The target is ribosome hibernation promoting factor from Planctomycetota.

Target sequence: MQVTVSARHMEVSQKLREYAEEKAQKFPHFYDRVLSAEIVFDVEGIRHRCDIIVRGDHHTTFVAKEEHENPYAAFDAAEKDLERQLNRHKERHRNRKHPGMDGSPGGA

Starting minibinder sequence: MSETLRNLKSVLAYAQARDIDKIKATAKKIGEAAAKTKNQLEKQTLGFVYDLGDQYEGGERQLKTLLEATKNGIKYMERKEA

Backbone model:
């Protein structure tokens, strides 16, 4: 899995980069079809932002955007959001049964 | 005013003066405070200032990031100590 860390309007410290990269390597444990993670840090005034964009196969995309008082906290919040999204997607694909109806969403 | 808050204000002044040696020396004291606290938000806030100050080599983007992180650390510590 490819992981990239970049920033706008700020520098990413080596320790922050290492932290984000290490955590992102765990995304395939939640959904094994992930291909890449792009982590973008930013700051506006005193608010730090962290955007995480995870791409999987078949054009699947998962996005988390969080703000906090420091970049570690912003990343942690976004990472937890991504974990929830990935787990939910994995569960939907493992559990493909529909209760009692045909699966045609456009059947109107 | 705590020693940590004084050191943050010193880092701010030294960063504005672009005094690399004093930035690094004072950032080490902030890193020591980060190591001692058990408050995770404080540890992360101070730790980021330390990392940036320790790695500062005179770059313009590095300086901007250090200034913003230090101002944020000052605001955090002032709220905590109020």
């Amino acid at each position: 899995m490819q992981v990239t860390v970049s920033a706008r309007h700020m520098e990413v410290s080596q320790k922050l980069r290492e932290y984000a990269e290490e955590k992102a390597q765990k995304f395939p444990h939640f959904y094994d079809r992930v291909l890449s993670a792009e982590i973008v840090f930013d700051v506006e005034g005193i608010r730090h932002r962290c955007d995480i964009i995870v791409r999987g196969d078949h054009h699947t995309t998962f996005v988390a955007k969080e703000e906090h008082e420091n970049p570690y906290a912003a990343f942690d919040a976004a990472e937890k959001d991504l974990e929830r999204q990935l787990n939910r997607h994995k569960e939907r694909h493992r559990n493909r049964k529909h209760p009692g109806m045909d699966g045609s969403p456009g059947g109107a | 005013m705590s020693e940590t808050l004084r050191n943050l204000k010193s880092v701010l002044a030294y960063a504005q003066a672009r005094d690399i040696d004093k930035i690094k020396a004072t950032a080490k004291k902030i890193g020591e405070a980060a190591a001692k606290t058990k408050n995770q938000l404080e540890k992360q806030t101070l730790g980021f200032v330390y990392d940036l100050g320790d790695q500062y080599e005179g770059g313009e983007r590095q300086l901007k990031t250090l200034l913003e992180a230090t101002k944020n650390g000052i605001k955090y510590m002032e709220r905590k100590e109020a």

All structures and binding effects described here were computed with a model, and none was measured.

The first mutant carried R61Y, in helix 4 of the binder. Arg61 lay against the target's Met10 and hydrogen-bonded to the backbone of Ala7 and Met10. According to the model, R61Y likely diminished binding. The mutant could not be placed on the target with confidence, but a stiff tyrosine ring plausibly lacked arginine's ability to reach out and donate several hydrogen bonds.

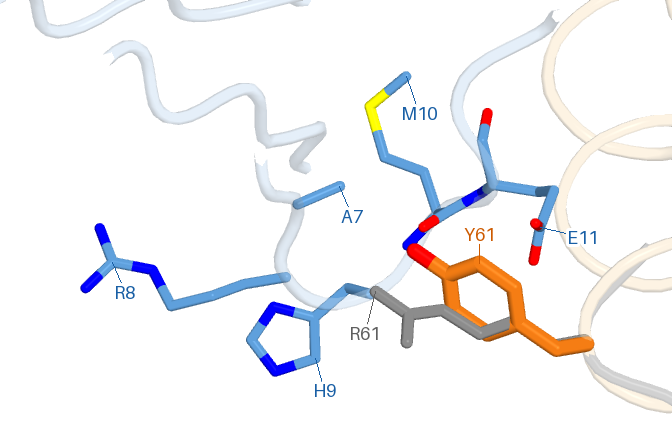
R61Y overlaid on the earlier design's pose, with the old side chain in gray, the new one in orange and target residues Ala7 to Glu11 in blue. In every panel, a dashed line is a polar contact in that particular model; the text counts only contacts that most of the models share.

The next mutant combined R61Y with Q44S in helix 3, where Gln44 rested on the target's Tyr72 and hydrogen-bonded to Asp76. Against the starting design, still the best so far, this variant lost on predicted affinity. No reliable complex emerged, and since R61Y was unfavorable alone, the serine's role remained unclear.

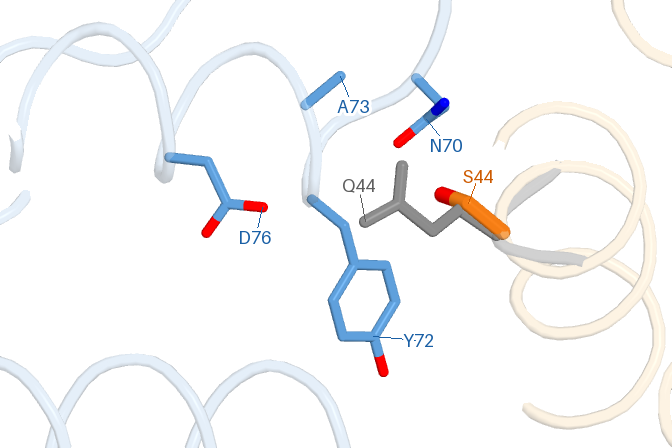
Q44S overlaid on the earlier pose, near target residues Asn70, Tyr72, Ala73 and Asp76.

L41P and L52F replaced two leucines in helix 3. Leu41 only grazed the target's His68, Glu69 and Asn70, while Leu52 brushed Glu11 and Ser13. The variant was predicted to lose affinity for the target. Its binding geometry was uncertain. Proline can disrupt a helix and phenylalanine needs more room than leucine, so either could have been responsible.

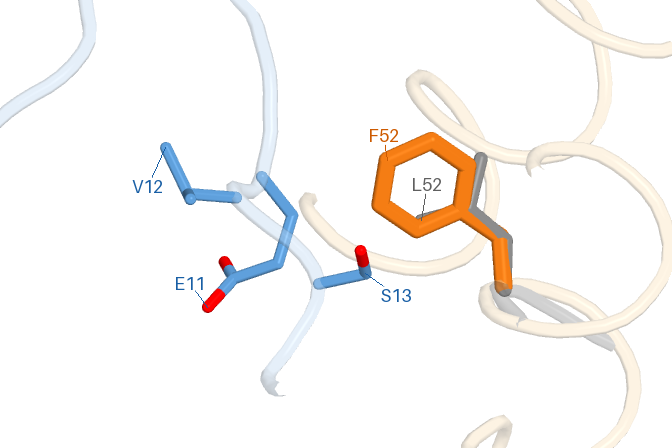
L52F superimposed on the earlier pose, beside target residues Glu11, Val12 and Ser13.

D51E lengthened an acidic side chain in helix 3 by one carbon. Asp51 sat against the target's Ser13 and Lys15 and hydrogen-bonded to Tyr72. The change helped modelled binding greatly, and this mutant became the best design so far. Glu51 kept those contacts, added a hydrogen bond to Ser13 and packed against Tyr72, while the binder's Arg61 gained contact with the target's Glu11. The extra reach probably let the carboxylate bridge the serine and tyrosine while staying near the positive lysine.

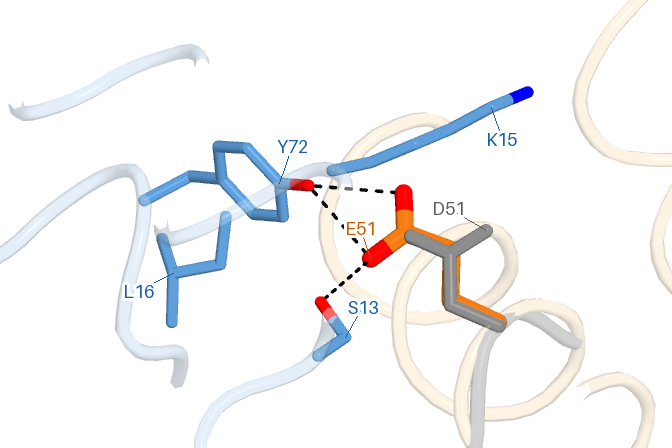
D51E with target residues Ser13, Lys15, Leu16 and Tyr72.

With Glu51 carried forward, T65M altered helix 4. Thr65 touched the target's Met10 and Glu11 and hydrogen-bonded to the Glu11 backbone. T65M was expected to weaken binding sharply. The model offered no dependable pose, but methionine has no hydroxyl to make that bond, and its length may have crowded the target's loop.

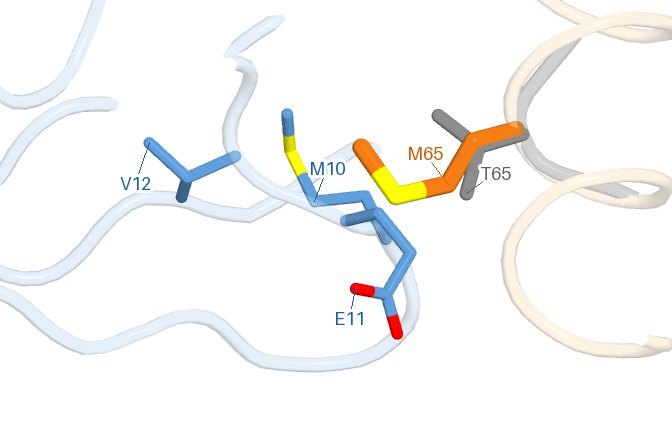
T65M laid onto the earlier pose, next to target residues Met10, Val12 and Glu11.

Q44W and E51H changed two binder residues that both touched the target's Tyr72. Gln44 also bonded to Asp76, and Glu51 engaged Ser13 and Lys15. From what the model said, the pair likely diminished binding by a wide margin. There was no trustworthy structure to inspect. Bulky rings may have fitted poorly among these polar partners, though the two effects could not be separated.

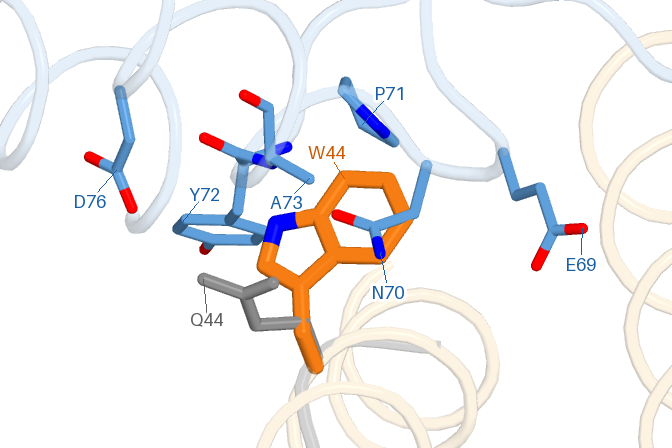
Q44W on the earlier pose, with target residues including Asn70, Tyr72 and Asp76.

Q55Y put an aromatic ring in helix 3, where Gln55 leaned on the target's Ser13 and hydrogen-bonded to the backbone of Gln14. Against the best design so far, the variant lost heavily on computed affinity. Its placement was unresolved, but tyrosine was probably too large and rigid to meet the backbone as glutamine had.

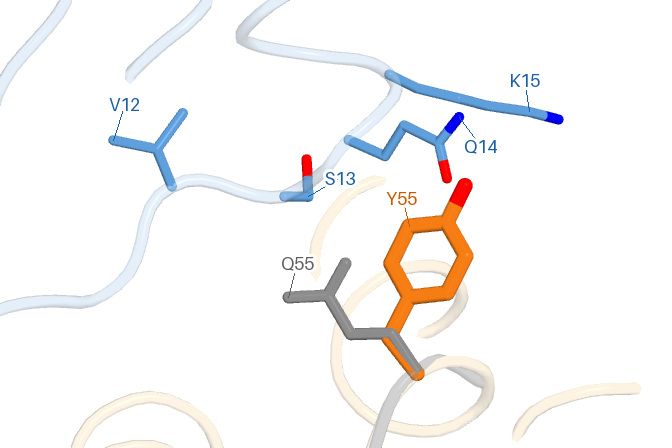
Q55Y overlaid on the earlier pose, alongside target residues Val12 to Lys15.

Q55H came paired with T65K. Both original side chains bonded to the target's backbone, Gln55 at Gln14 and Thr65 at Glu11. The variant was predicted to lose much of its affinity. The model did not settle on a convincing complex. Backbone hydrogen bonds demand close, well-aimed partners, and either replacement could have spoiled that fit.

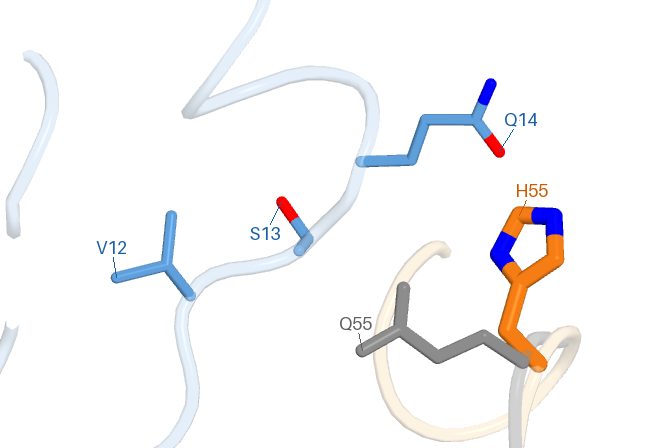
Q55H superimposed on the earlier pose, near target residues Val12, Ser13 and Gln14.

F48Y added a hydroxyl in helix 3, and Q62N shortened a side chain in helix 4. Phe48 nestled among the target's Met10, Ser13, Pro71 and Tyr72, while Gln62 lay against Glu11. Together the changes hurt predicted binding. Tyr48 held on to only Pro71 and Tyr72, and Asn62 scarcely reached Glu11. The binder's Gln55 also lost its contacts with Ser13 and Gln14, and Arg61 lost its bond to the target's Ala7. The hydroxyl may have nudged that stretch of the target away, although Q62N could have contributed.

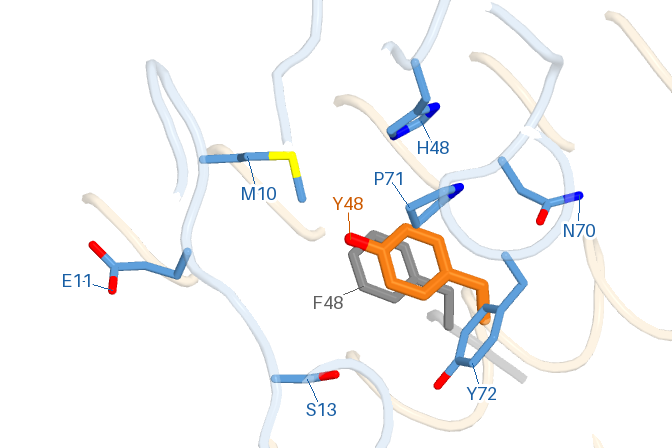
F48Y among target residues including Met10, Ser13, Pro71 and Tyr72.

N72V removed an amide from helix 4. The binder's Asn72 touched the target's Ile46 and hydrogen-bonded to the backbone of Glu69. N72V was expected to weaken binding substantially. Val72 touched both residues but could not form the bond. Elsewhere, the binder's Glu68 gained contact with the target's Gly45, while Phe48 parted from target Met10 and Tyr72, and Glu51 stopped packing against Ser13. This suggested that the asparagine helped to align the wider interface.

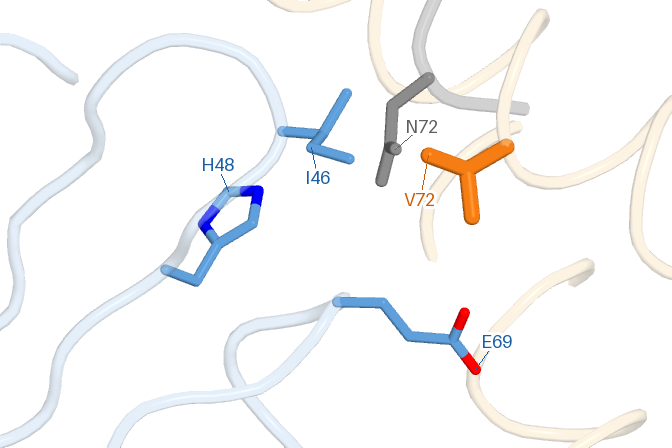
N72V with target residues Ile46, His48 and Glu69.

F48R and L52F were tried together in helix 3. Phe48 contacted the target's Met10, Ser13, Pro71 and Tyr72, whereas Leu52 only skimmed Glu11. By the model's account, the substitutions likely diminished binding severely. No clear bound arrangement was found. Putting a charge into a largely nonpolar patch was a plausible cause, but L52F was never tested alone and could not be cleared.

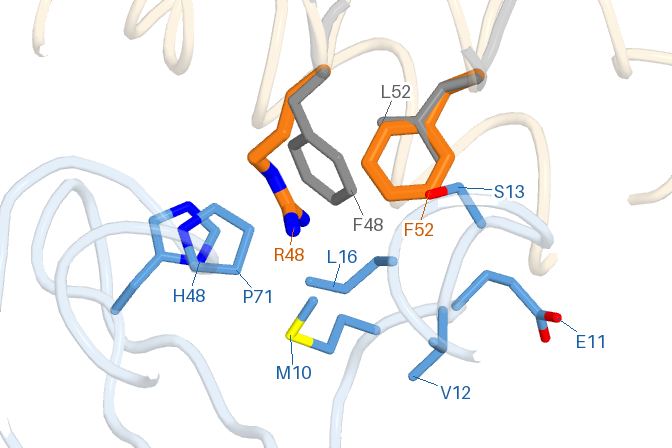
F48R and L52F on the earlier pose, with target residues including Met10, Glu11, Ser13 and Pro71.

Q55E swapped an amide for a similarly shaped acid where the binder's Gln55 met the target's Ser13 and the Gln14 backbone. Against the best design so far, the variant won on predicted affinity and took its place. Glu55 preserved both interactions and also packed against Gln14. A carboxylate probably suited this spot because Gln14 lay at the start of a target helix, where exposed backbone NH groups tend to favor negative charge.

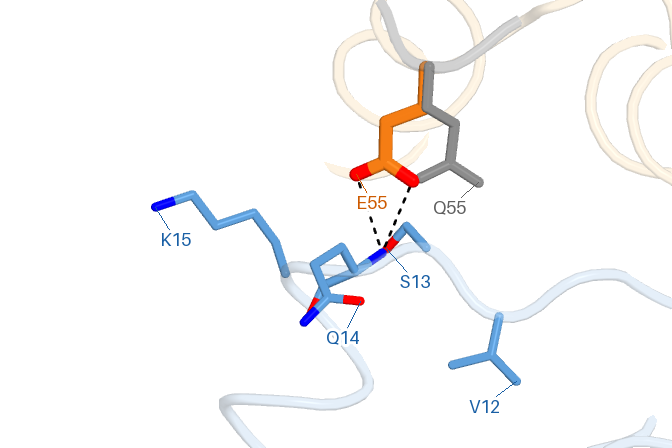
Q55E beside target residues Val12, Ser13, Gln14 and Lys15.

With Glu55 retained, E51D restored the binder's original aspartate. Glu51 had been hydrogen-bonding to the target's Ser13 and Tyr72 and packing against Lys15 and Tyr72. The variant was predicted to lose affinity. Asp51 kept only the Lys15 contact and the Tyr72 bond, and the binder's Arg61 no longer packed against Met10. Since the charge was unchanged, shorter reach was the likely explanation.

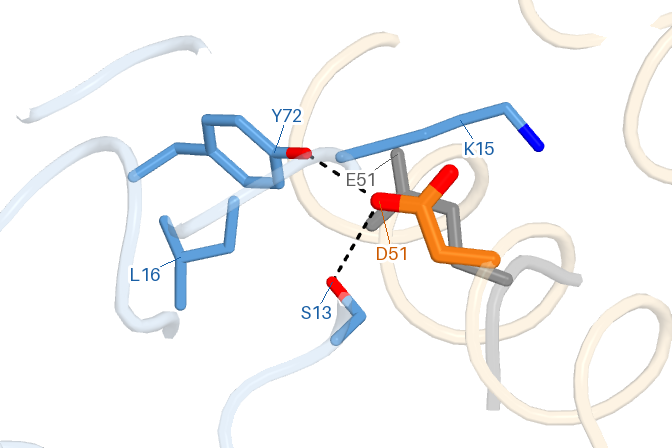
E51D near target residues Ser13, Lys15, Leu16 and Tyr72.

E55H and R79N replaced charged residues in helices 3 and 4. Glu55 engaged the target's Ser13 and Gln14, and Arg79 formed a salt bridge with its Glu69. The double change badly hurt computed binding. The pose was too uncertain to interpret, though either substitution could have removed a useful electrostatic attraction.

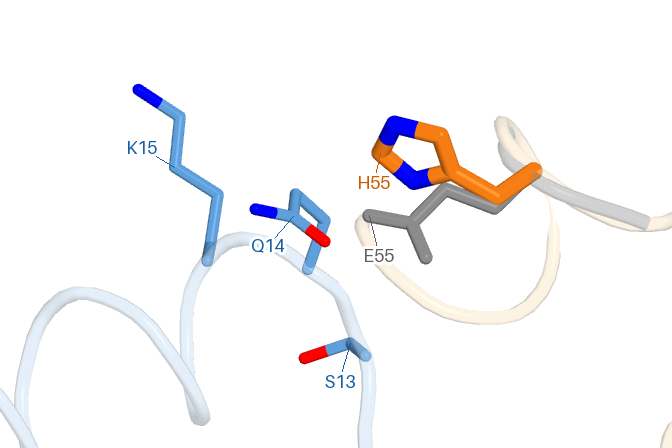
E55H laid onto the earlier pose, by target residues Ser13, Gln14 and Lys15.

E51N put a shorter, neutral residue where the binder's Glu51 linked the target's Ser13, Lys15 and Tyr72. It was expected to weaken binding greatly. Like aspartate, Asn51 touched Lys15 and bonded to Tyr72 but missed Ser13. New contacts from binder Gln44 to target Ala73, and from Glu55 to the Lys15 backbone, did not compensate. The steeper decline than with aspartate suggested that negative charge near Lys15 mattered as well as length.

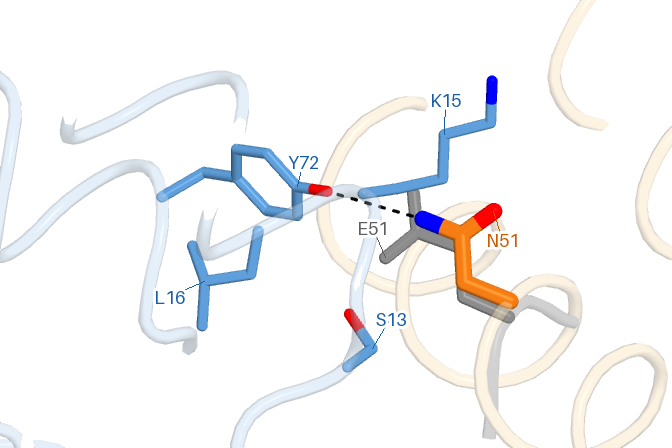
E51N alongside target residues Ser13, Lys15, Leu16 and Tyr72.

Q44S was then tried alone, shortening the binder glutamine that lay on the target's Tyr72 and bonded to Asp76. The model indicated that it likely diminished binding. Ser44 still touched Tyr72, but its hydrogen bond went to the target's Asn70. Serine was apparently too short to reach Asp76, and its new partner seemed a poorer substitute.

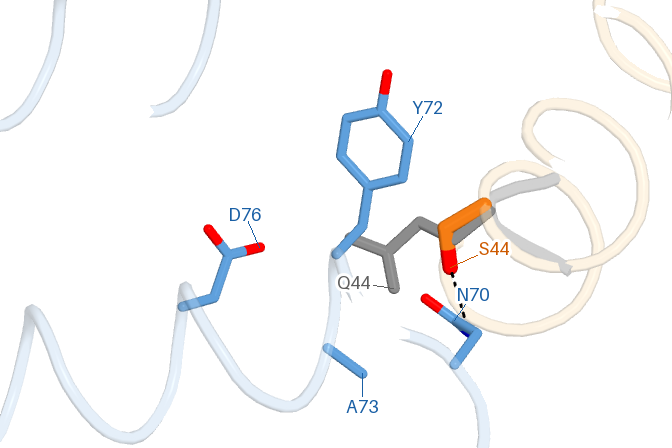
Q44S with target residues Asn70, Tyr72, Ala73 and Asp76.

E68I and K75R both fell in helix 4. Glu68 had no consistent contact with the target, and Lys75 rested on the target's Ile46. Against the best design so far, the variant won on modelled affinity, and both substitutions were kept. Ile68 packed against the target's Val43 and Arg75 stayed on Ile46, although the binder's Phe48 lost touch with Met10. The new hydrophobic contact offered a plausible reason, but arginine may also have helped, and neither substitution was tested separately.

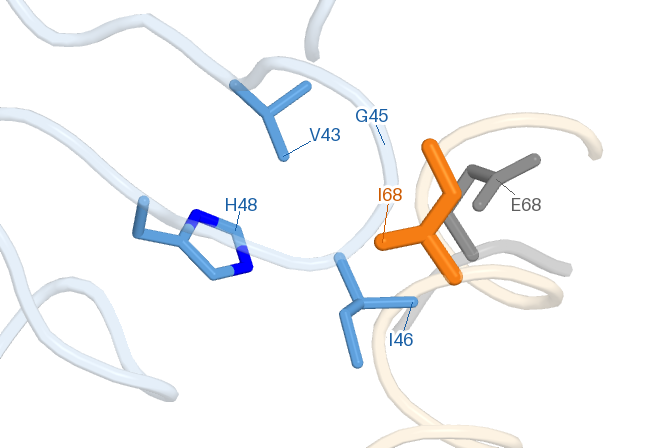
E68I near target residues Val43, Gly45, Ile46 and His48.

On that design, F48T and E51V put small, branched side chains in helix 3. Phe48 had been packing against the target's Leu16, Pro71 and Tyr72, and Glu51 engaged Ser13, Lys15 and Tyr72. The variant was predicted to suffer a large loss of affinity. It yielded no credible pose. Threonine probably could not fill the ring's space, and valine's side chain offered neither charge nor hydrogen bonds, so both may have contributed.

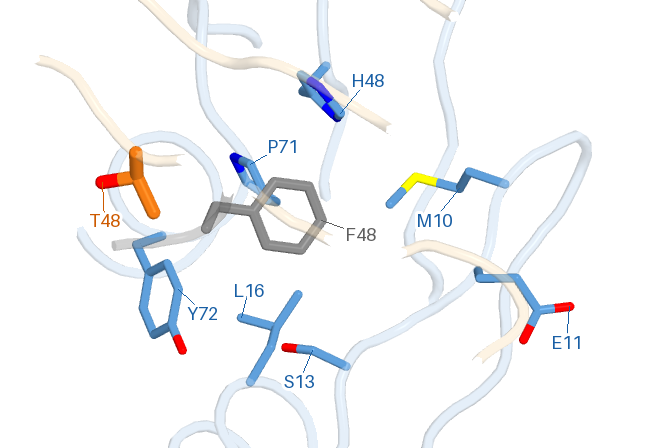
F48T overlaid on the earlier pose, with target residues including Leu16, Pro71 and Tyr72.

The best design overall carried D51E, Q55E, E68I and K75R. It had a confidently modelled interface and ranked far above the start in predicted binding.

Its sequence was: MSETLRNLKSVLAYAQARDIDKIKATAKKIGEAAAKTKNQLEKQTLGFVYELGDEYEGGERQLKTLLIATKNGIRYMERKEA

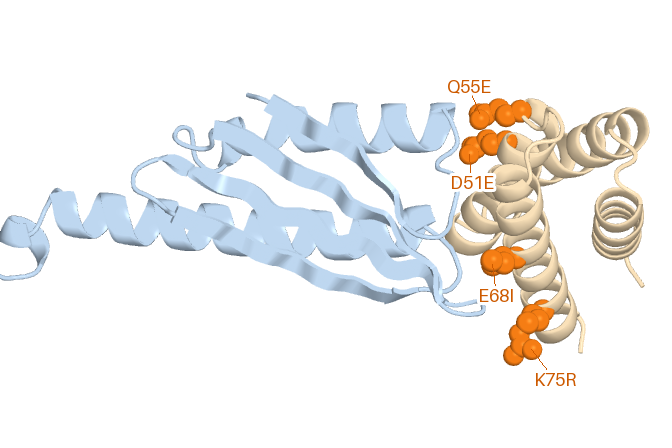
The whole final complex, with the target in pale blue, the binder in pale orange and side chains that differ from the start as orange spheres.

For this target, the predictions favored a binder whose helix 3 combined a nonpolar ring with long polar side chains. That meant phenylalanine at position 48 against the target's Leu16, Pro71 and Tyr72, and glutamine at 44 to reach Asp76. The clearest preference was for glutamate at binder position 51, long enough to bridge the target's Ser13 and Tyr72 and negatively charged beside Lys15. Another glutamate at 55 suited the backbone of the target's Gln14.

On helix 4, the predictions favored side chains that hydrogen-bonded to the target's backbone, namely Arg61, Thr65 and Asn72. Ile68 and Arg75 were favored as a pair over the target's Val43 and Ile46, and Arg79 supplied a salt bridge to Glu69, though its individual value was untested. The changes to avoid, by these predictions, were shortening binder residue 44 or 51, removing the charge at 51, placing a ring at 55, and trading a backbone hydrogen bond for a more hydrophobic side chain. More polar residues at 48 also fared poorly, although each was tried alongside another substitution.